# A nanobody against a Bacillales DUF1292 domain-containing protein

Target, the DUF1292 domain-containing protein or a domain of it: MNETYRETSGLTEAFGPDLILEDERGHEEHYRVVTEMEIDQQHYAVLRLHGDPDEEAFLFRVVPDGDGFIVEDVEDDDEWERAAEVYRQIVCRH

Starting nanobody (VHH): QVQLVESGGGLVQAGGSLRLSCAVSGRTVSTLSMGWFRQAPGKEREFVAGISAGRRLKYVADSAKGRFTISRDNAKNSVYLQMDSLKPEDTALYYCAARRGPENWLGTSPESYDYWGQGTQVTVSS

Predicted complex (target, then binder):
Amino acid sequence: MNETYRETSGLTEAFGPDLILEDERGHEEHYRVVTEMEIDQQHYAVLRLHGDPDEEAFLFRVVPDGDGFIVEDVEDDDEWERAAEVYRQIVCRH
Amino acid sequence: QVQLVESGGGLVQAGGSLRLSCAVSGRTVSTLSMGWFRQAPGKEREFVAGISAGRRLKYVADSAKGRFTISRDNAKNSVYLQMDSLKPEDTALYYCAARRGPENWLGTSPESYDYWGQGTQVTVSS
């Protein structure tokens, strides 16, 4: 069950690989973009918590909007599983 | 009619710290994507740090990574740039910029921002 995909780097090229999520208490979690991929013209990014290679990866949809991007949660389970499978194939190949 | 007013610039010695403020009026700050830019003499305006509307997604230019922190205070309707470990090459006019737009938007191009302050000067001496 192999998906057609292409590895990309648009988000990383624009912003560098590091992103920070801040919760309402001001706690910062530092993430690194480890993989970007395009599946059926949809751009996805996979992030890992910085500094711990065993931390779980997080998957987001990346949507162009002008000269920037919108970073969206992938809430649809089927979309999520499809993108996660592509990510696993990329990791397995490397 | 969004208006942005920067403050907190000044002269500081290398290795020092400074906190810039951007007071926002005309709109609730949490509905804006906010960015800090800087411009040194003879150079183009460059991105420093940004924070998205909605989900406080923060991003920092490589030149400021580990030294600068952007934050938003909804109660004061303001955005801040905490600058630590300052270097002479950080000397520039610093601008606050804002964009109305979808939540979780990220952008580093000045052309993508709709509202700009007049800037506050930061000068870092040896």

The site combined strand edges, a hydrophobic patch and an acidic rim. The binder's CDR2 loop formed backbone hydrogen bonds with target Ile20 and Glu22, and CDR3 did the same with target Phe69 and Val71. Target Phe15, Leu21 and Val71 offered nonpolar surface, while its Glu22, Glu28, Asp65 and Asp73 paired with basic binder side chains.

All structures here were predicted, and every verdict on binding was computed from their interfaces rather than measured. Residues are numbered sequentially along each chain, not by an antibody scheme. Each variant was made by swapping binder residues in the running best, initially the starting nanobody.

## CDR2 and the Phe15 patch

The first variant combined Tyr59→His with Gly107→Phe. Tyr59 had rested against target Phe15, while Gly107 had only grazed target Phe15 and Gly68. Predicted affinity decreased, and the variant could not be placed reliably on the target. A more polar ring at 59 may have covered Phe15 less well, or the bulk added at 107 may have crowded the loop.

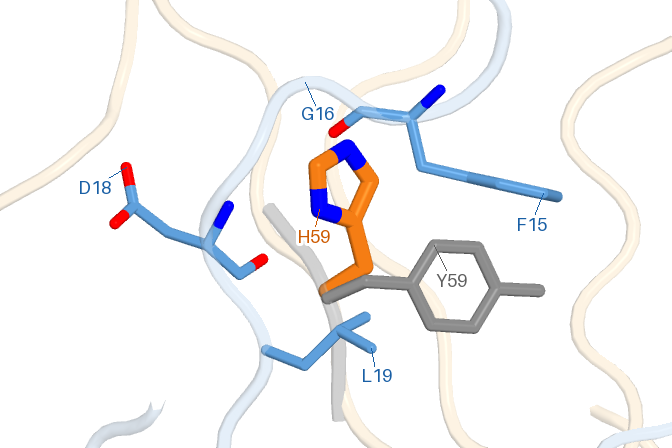
Tyr59→His is overlaid on the earlier pose near target Phe15, Asp18 and Leu19, with the old side chain gray, the new one orange and target residues blue. The close-ups each come from a single predicted structure, whose polar contacts are dashed; the text counts only contacts that most of the models share.

Lys58→Arg was tried alone. The lysine had paired its backbone with target Ile20, packed against Ile20 and Glu22, and formed salt bridges with Glu22 and Glu28. The swap lowered predicted affinity and left the binding mode uncertain. Positive charge was evidently not enough, and arginine's broad guanidinium group may have fitted this spot less well than lysine's compact amine.

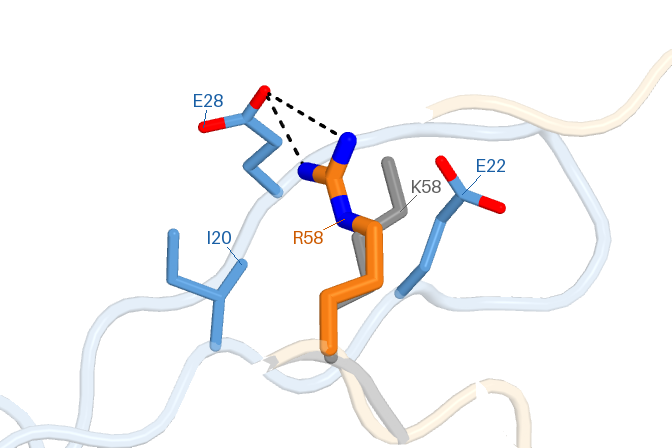
Lys58→Arg is shown with target Ile20, Glu22 and Glu28.

Next came Arg55→Leu and Leu106→Tyr. Arg55 had lain against target Leu21 and formed a salt bridge with Asp73; Leu106 had touched target Phe15 and Val71 while bonding to the Phe69 backbone. Predicted affinity fell, with no dependable model of the complex. Leucine could offer Asp73 no polar partner, and tyrosine may have been too large for the hydrophobic patch.

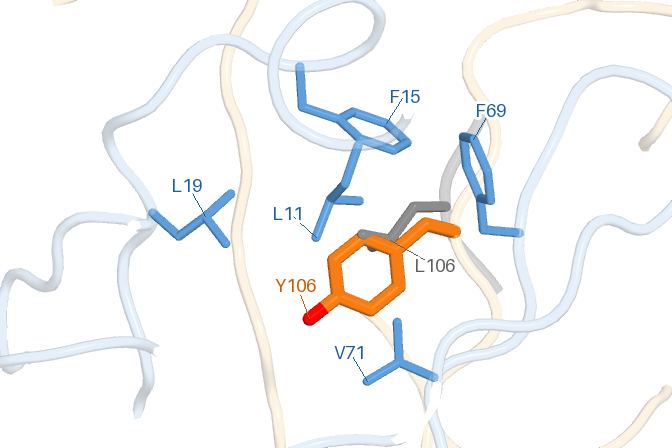
Leu106→Tyr is shown among target Leu11, Phe15, Leu19, Phe69 and Val71.

Arg55→Tyr and Leu106→Met replaced the same residues, again those facing target Leu21 and Asp73 and target Phe15 and Val71. Predicted affinity increased, and this variant became the running best. Tyr55 packed against target Phe60 and Asp73 and hydrogen-bonded to the aspartate's side chain and backbone. Met106 kept the contact with target Phe15 and the backbone bond to Phe69. Elsewhere, binder Arg56 gained a hydrogen bond to the target Asp23 backbone, as did binder Ser109 to target Asp67. Tyrosine plausibly suited a spot where aromatic and acidic groups met, though flexible methionine may also have contributed.

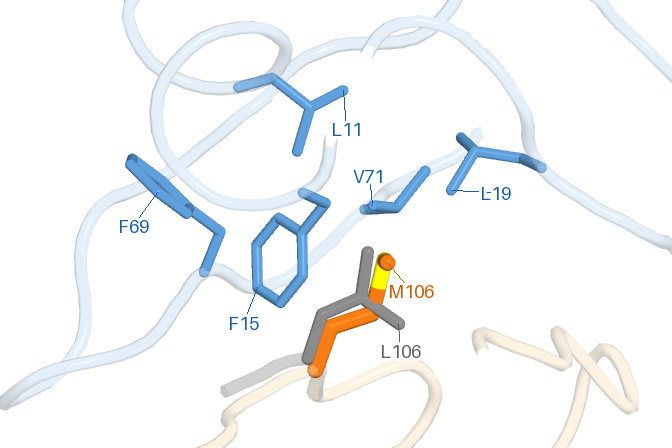
Leu106→Met is shown among target Leu11, Phe15, Leu19, Phe69 and Val71.

## The paired strands and their side chains

On this background, Ile51→Phe was combined with Lys58→Arg. Ile51 had scarcely reached target Glu22, whereas Lys58 had engaged target Ile20, Glu22 and Glu28. Predicted affinity dropped sharply, and no convincing arrangement emerged. Arginine had already been unfavorable alone, and phenylalanine may have added strain by displacing CDR2.

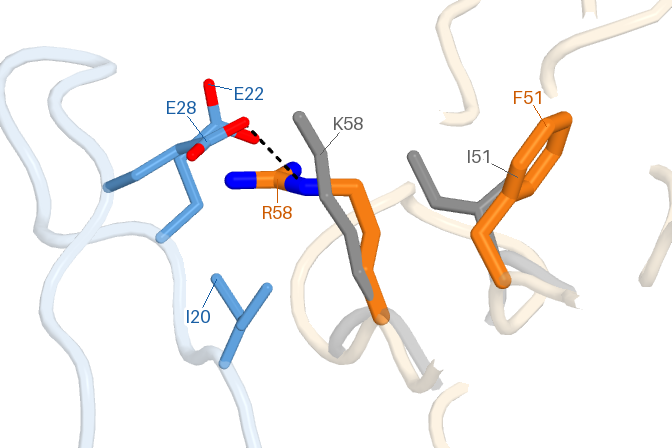
Lys58→Arg and Ile51→Phe appear with target Ile20, Glu22 and Glu28.

The next variant carried Leu57→Ala and Tyr59→Trp. Leu57 had spanned target Leu21 and Val71, and Tyr59 had met target Phe15. The result was a decrease in predicted affinity. Trp59 still lay against Phe15, but Ala57 only brushed target Ile20 and Leu21. Lost hydrophobic packing at 57 seemed the likelier cause, although the swaps were not separated.

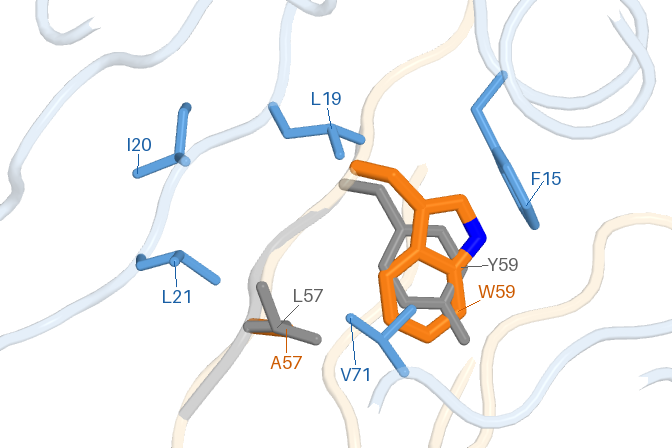
Leu57→Ala and Tyr59→Trp appear with target Phe15, Ile20, Leu21 and Val71.

Leu57→Ser and Asn104→Gly altered residues that had both leaned on target Val71. Leu57 had also touched target Leu21, and Asn104 had hydrogen-bonded to the Val71 backbone. A large decrease in predicted affinity followed, without a trustworthy pose. Shortening both side chains probably uncovered nonpolar surface, and glycine may have loosened the backbone pairing.

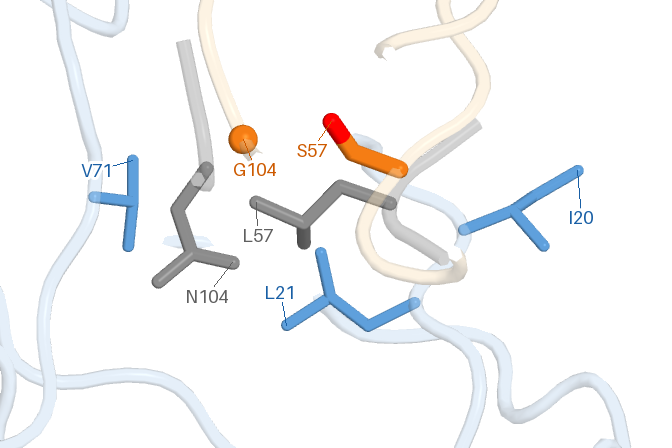
Asn104→Gly and Leu57→Ser are drawn beside target Ile20, Leu21 and Val71.

Leu57→Met was then paired with Trp105→Tyr. The leucine had covered target Leu21 and Val71; the tryptophan had lain on target Asp65 and Gly68 and bonded to the Asp65 backbone. Predicted affinity rose, and both swaps were carried forward. Met57 retained leucine's partners and also reached target Phe60, while Tyr105 packed against target Asp65, Gly68 and Phe69 without the hydrogen bond. Binder Glu103 replaced Pro102 against target Ile70, and binder Thr108 and Ser109 lost their packing on target Phe15 and Asp67, respectively. Methionine's longer reach offered one explanation, but the gain belonged to the pair.

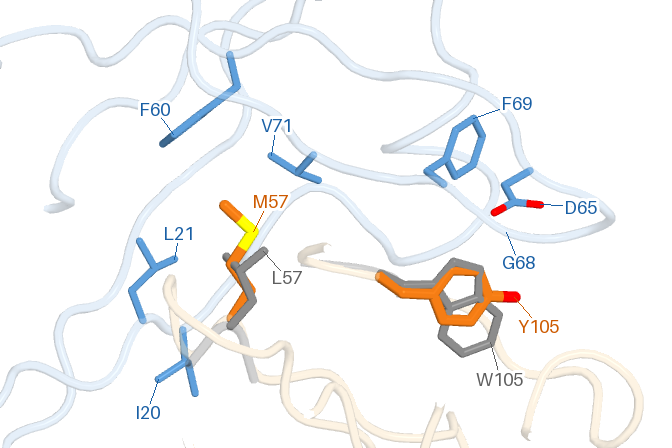
Trp105→Tyr and Leu57→Met are drawn with target Leu21, Phe60, Asp65, Gly68, Phe69 and Val71.

## The acidic rim and CDR3

Arg56→Pro came with Glu103→Ala. Arg56 had packed and paired backbones with target Glu22 and bonded to the Asp23 backbone; Glu103 had touched target Ile70. Predicted affinity decreased. Pro56 kept the Glu22 contacts, Ala103 still met Ile70, and binder Ser109 regained its packing on target Asp67. The bond to Asp23 disappeared, however, and proline's small, rigid ring perhaps offered nothing in exchange.

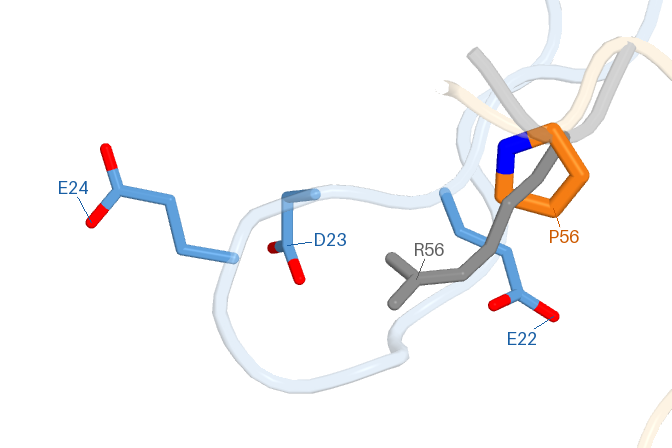
Arg56→Pro is shown beside target Glu22, Asp23 and Glu24.

Another variant joined Arg56→Tyr to Asn104→Trp. The arginine had engaged target Glu22 and Asp23, while the asparagine had packed and paired backbones with target Val71. Predicted affinity fell steeply, and the complex was too uncertain for contacts to be assigned. A bulky indole at 104 may have obstructed strand pairing, though a cost from Tyr56 could not be excluded.

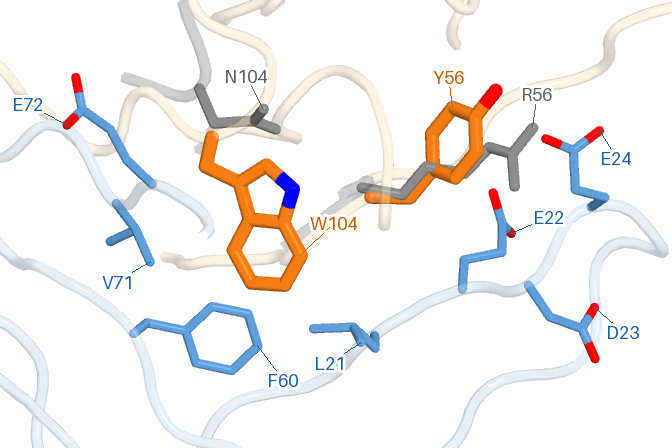
Arg56→Tyr and Asn104→Trp are shown with target Glu22, Asp23, Glu24, Phe60 and Val71.

Tyr55→Phe and Tyr105→Lys followed. Tyr55 had touched target Phe60 and hydrogen-bonded to Asp73, and Tyr105 had covered target Asp65, Gly68 and Phe69. Together the swaps greatly reduced predicted affinity, leaving no well-defined binding mode. The missing hydroxyl at 55, the missing flat ring at 105, or both could have been responsible.

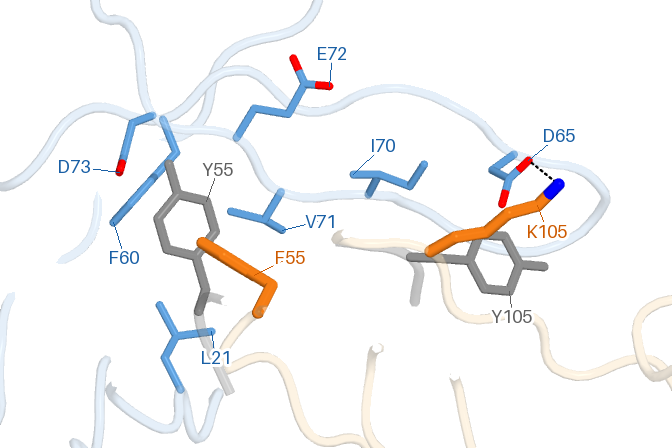
Tyr55→Phe and Tyr105→Lys appear with target Leu21, Phe60, Asp65, Ile70 and Asp73.

Arg56→Trp and Asn104→Val revisited the residues that had bonded to target Glu22 and Asp23 and to target Val71. Predicted affinity increased, making this the running best. Both positions kept their backbone pairing. Trp56 lay across target Glu22, Asp23 and Glu24, Val104 packed against target Val71, and binder framework residue Arg72 gained a salt bridge to Glu22. The broad indole may have covered the rim well, while compact, β-branched valine may have favored an extended backbone.

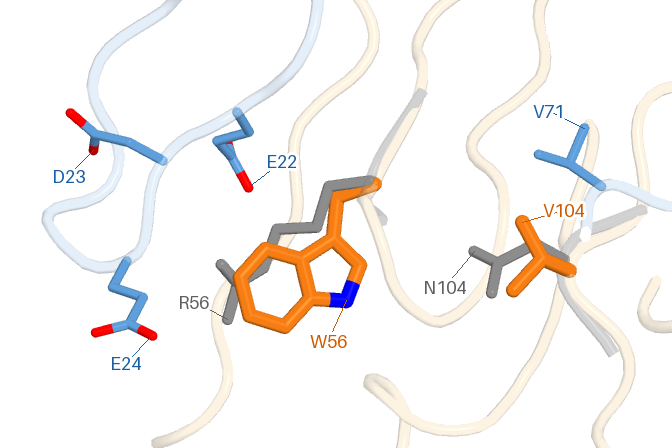
Arg56→Trp and Asn104→Val appear with target Glu22, Asp23, Glu24 and Val71.

Ser112→Gly changed a CDR3 residue that had made no lasting contact with the target. Predicted affinity went up, and the swap was kept. Gly112 made no steady contact either, although binder Tyr55 now packed against target Leu21. An indirect effect on loop shape was possible, but the local contacts did not explain the gain.

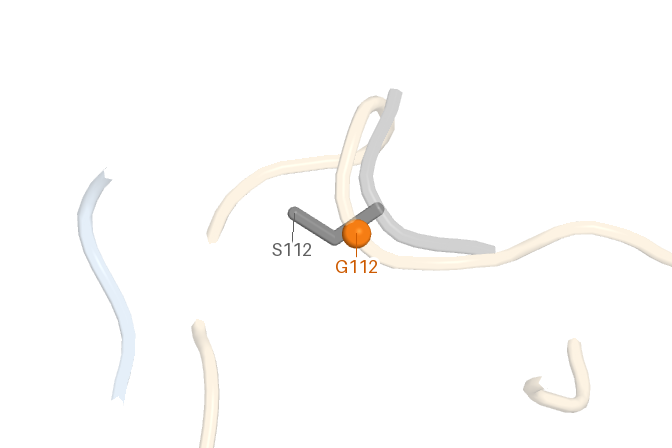
Ser112→Gly is shown with no target residue close enough to be drawn.

## The Leu21–Glu24 stretch and the hydrophobic patch

Trp56→Arg and Met106→Leu restored starting residues. Trp56 had covered target Glu22 through Glu24; Met106 had touched target Phe15 and Leu19 and paired with the Phe69 backbone. The reversal decreased predicted affinity. Arg56 covered the same stretch and bonded to the Asp23 backbone, while Leu106 touched target Phe15 and Val71 but not Leu19. Backbone pairing survived, yet binder Tyr55 lost contact with target Leu21 and Phe58, and binder Arg72 lost its salt bridge. The cost may therefore have arisen partly in how neighboring residues were seated.

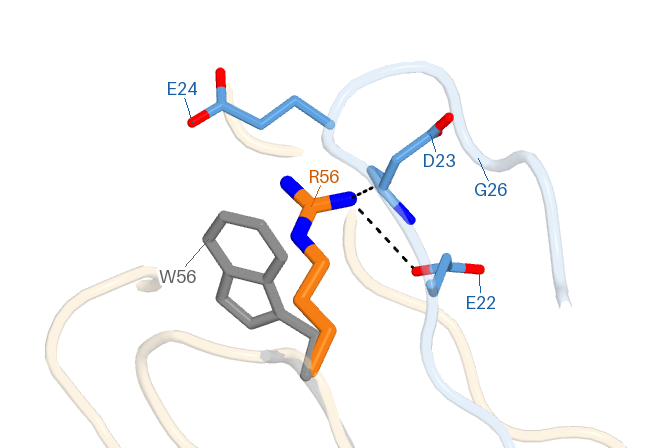
Trp56→Arg is drawn beside target Glu22, Asp23, Glu24 and Gly26.

Tyr55→Trp was combined with Tyr105→Val. Tyr55 had nestled among target Leu21, Phe58, Phe60 and Asp73, bonding to Asp73 and the Glu22 backbone; Tyr105 had rested on target Asp65 and Gly68. Predicted affinity declined markedly, and no reliable placement was found. Tryptophan may have overfilled the niche at 55, and valine may have been too short to replace the ring at 105.

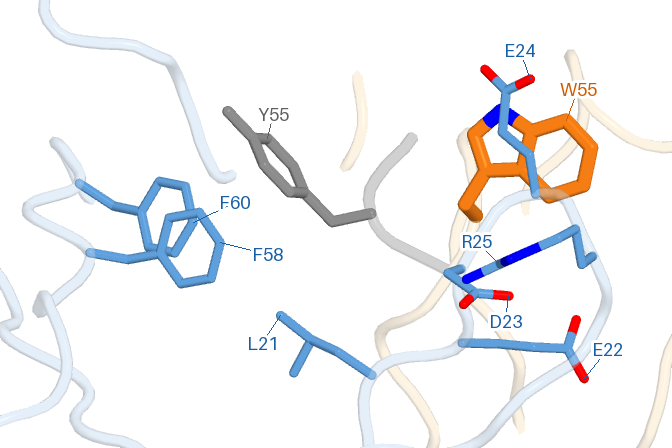
Tyr55→Trp is overlaid on the earlier pose near target Leu21, Glu22, Phe58 and Phe60.

Tyr55→His and Met106→Thr changed the tyrosine in that same niche and the methionine that had lain on target Phe15 and Leu19. The decrease in predicted affinity was large, and the contacts remained unresolved. Both replacements were smaller and more polar, so they probably filled their largely hydrophobic sites less well.

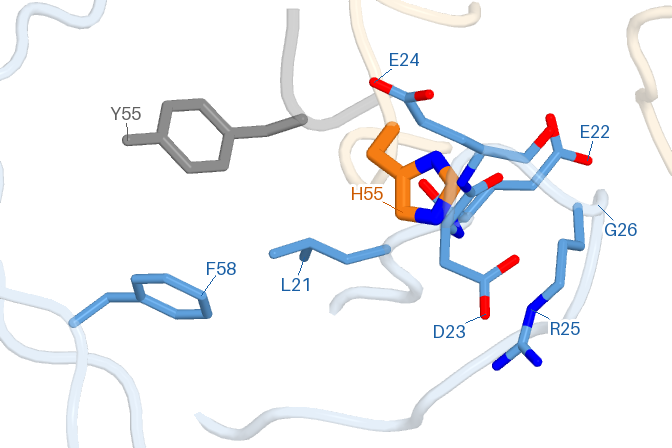
Tyr55→His is overlaid on the earlier pose near target Leu21, Glu22, Asp23 and Phe58.

## The interface as a whole

The best design overall was the variant that introduced Ser112→Gly, which also carried Arg55→Tyr, Arg56→Trp, Leu57→Met, Asn104→Val, Trp105→Tyr and Leu106→Met. Its predicted affinity was far higher than that of the start, and its interface was modelled with confidence.

Final design: QVQLVESGGGLVQAGGSLRLSCAVSGRTVSTLSMGWFRQAPGKEREFVAGISAGYWMKYVADSAKGRFTISRDNAKNSVYLQMDSLKPEDTALYYCAARRGPEVYMGTSPEGYDYWGQGTQVTVSS

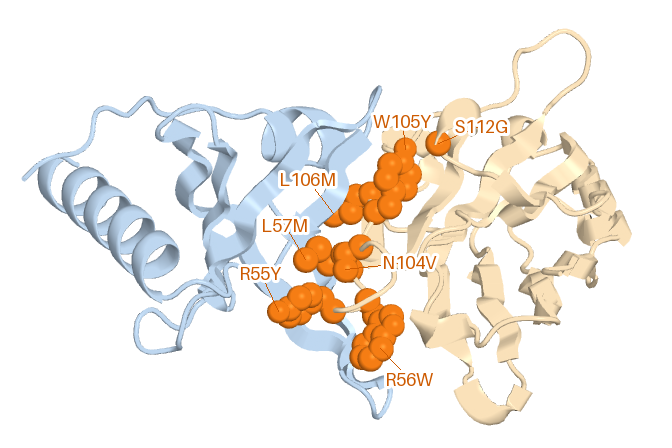
The final complex is shown with the target pale blue, the binder pale orange and the side chains that differ from the start as orange spheres.

The predictions favored a binder that paired backbones with target Ile20 and Glu22 through CDR2, and with target Phe69 and Val71 through CDR3. In CDR2, they favored a ring with a hydroxyl at 55, tyrosine, to meet both the target's phenylalanines and its Asp73. Beside it came broad tryptophan at 56, long nonpolar methionine at 57, lysine at 58 for the target glutamates, and tyrosine at 59 against target Phe15. In CDR3, they favored compact valine at 104, tyrosine at 105, flexible methionine at 106 and, away from the contact surface, glycine at 112.

The predictions disfavored arginine at 58, along with variants that shortened 57, replaced Tyr55, put glycine or tryptophan at 104, removed the ring at 105, or placed tyrosine or threonine at 106. Only the swaps at 58 and 112 were tested alone, so the other preferences were inferred from pairs. Despite the target's acidity, well-fitted packing appeared to raise predicted affinity more than positive charge alone did.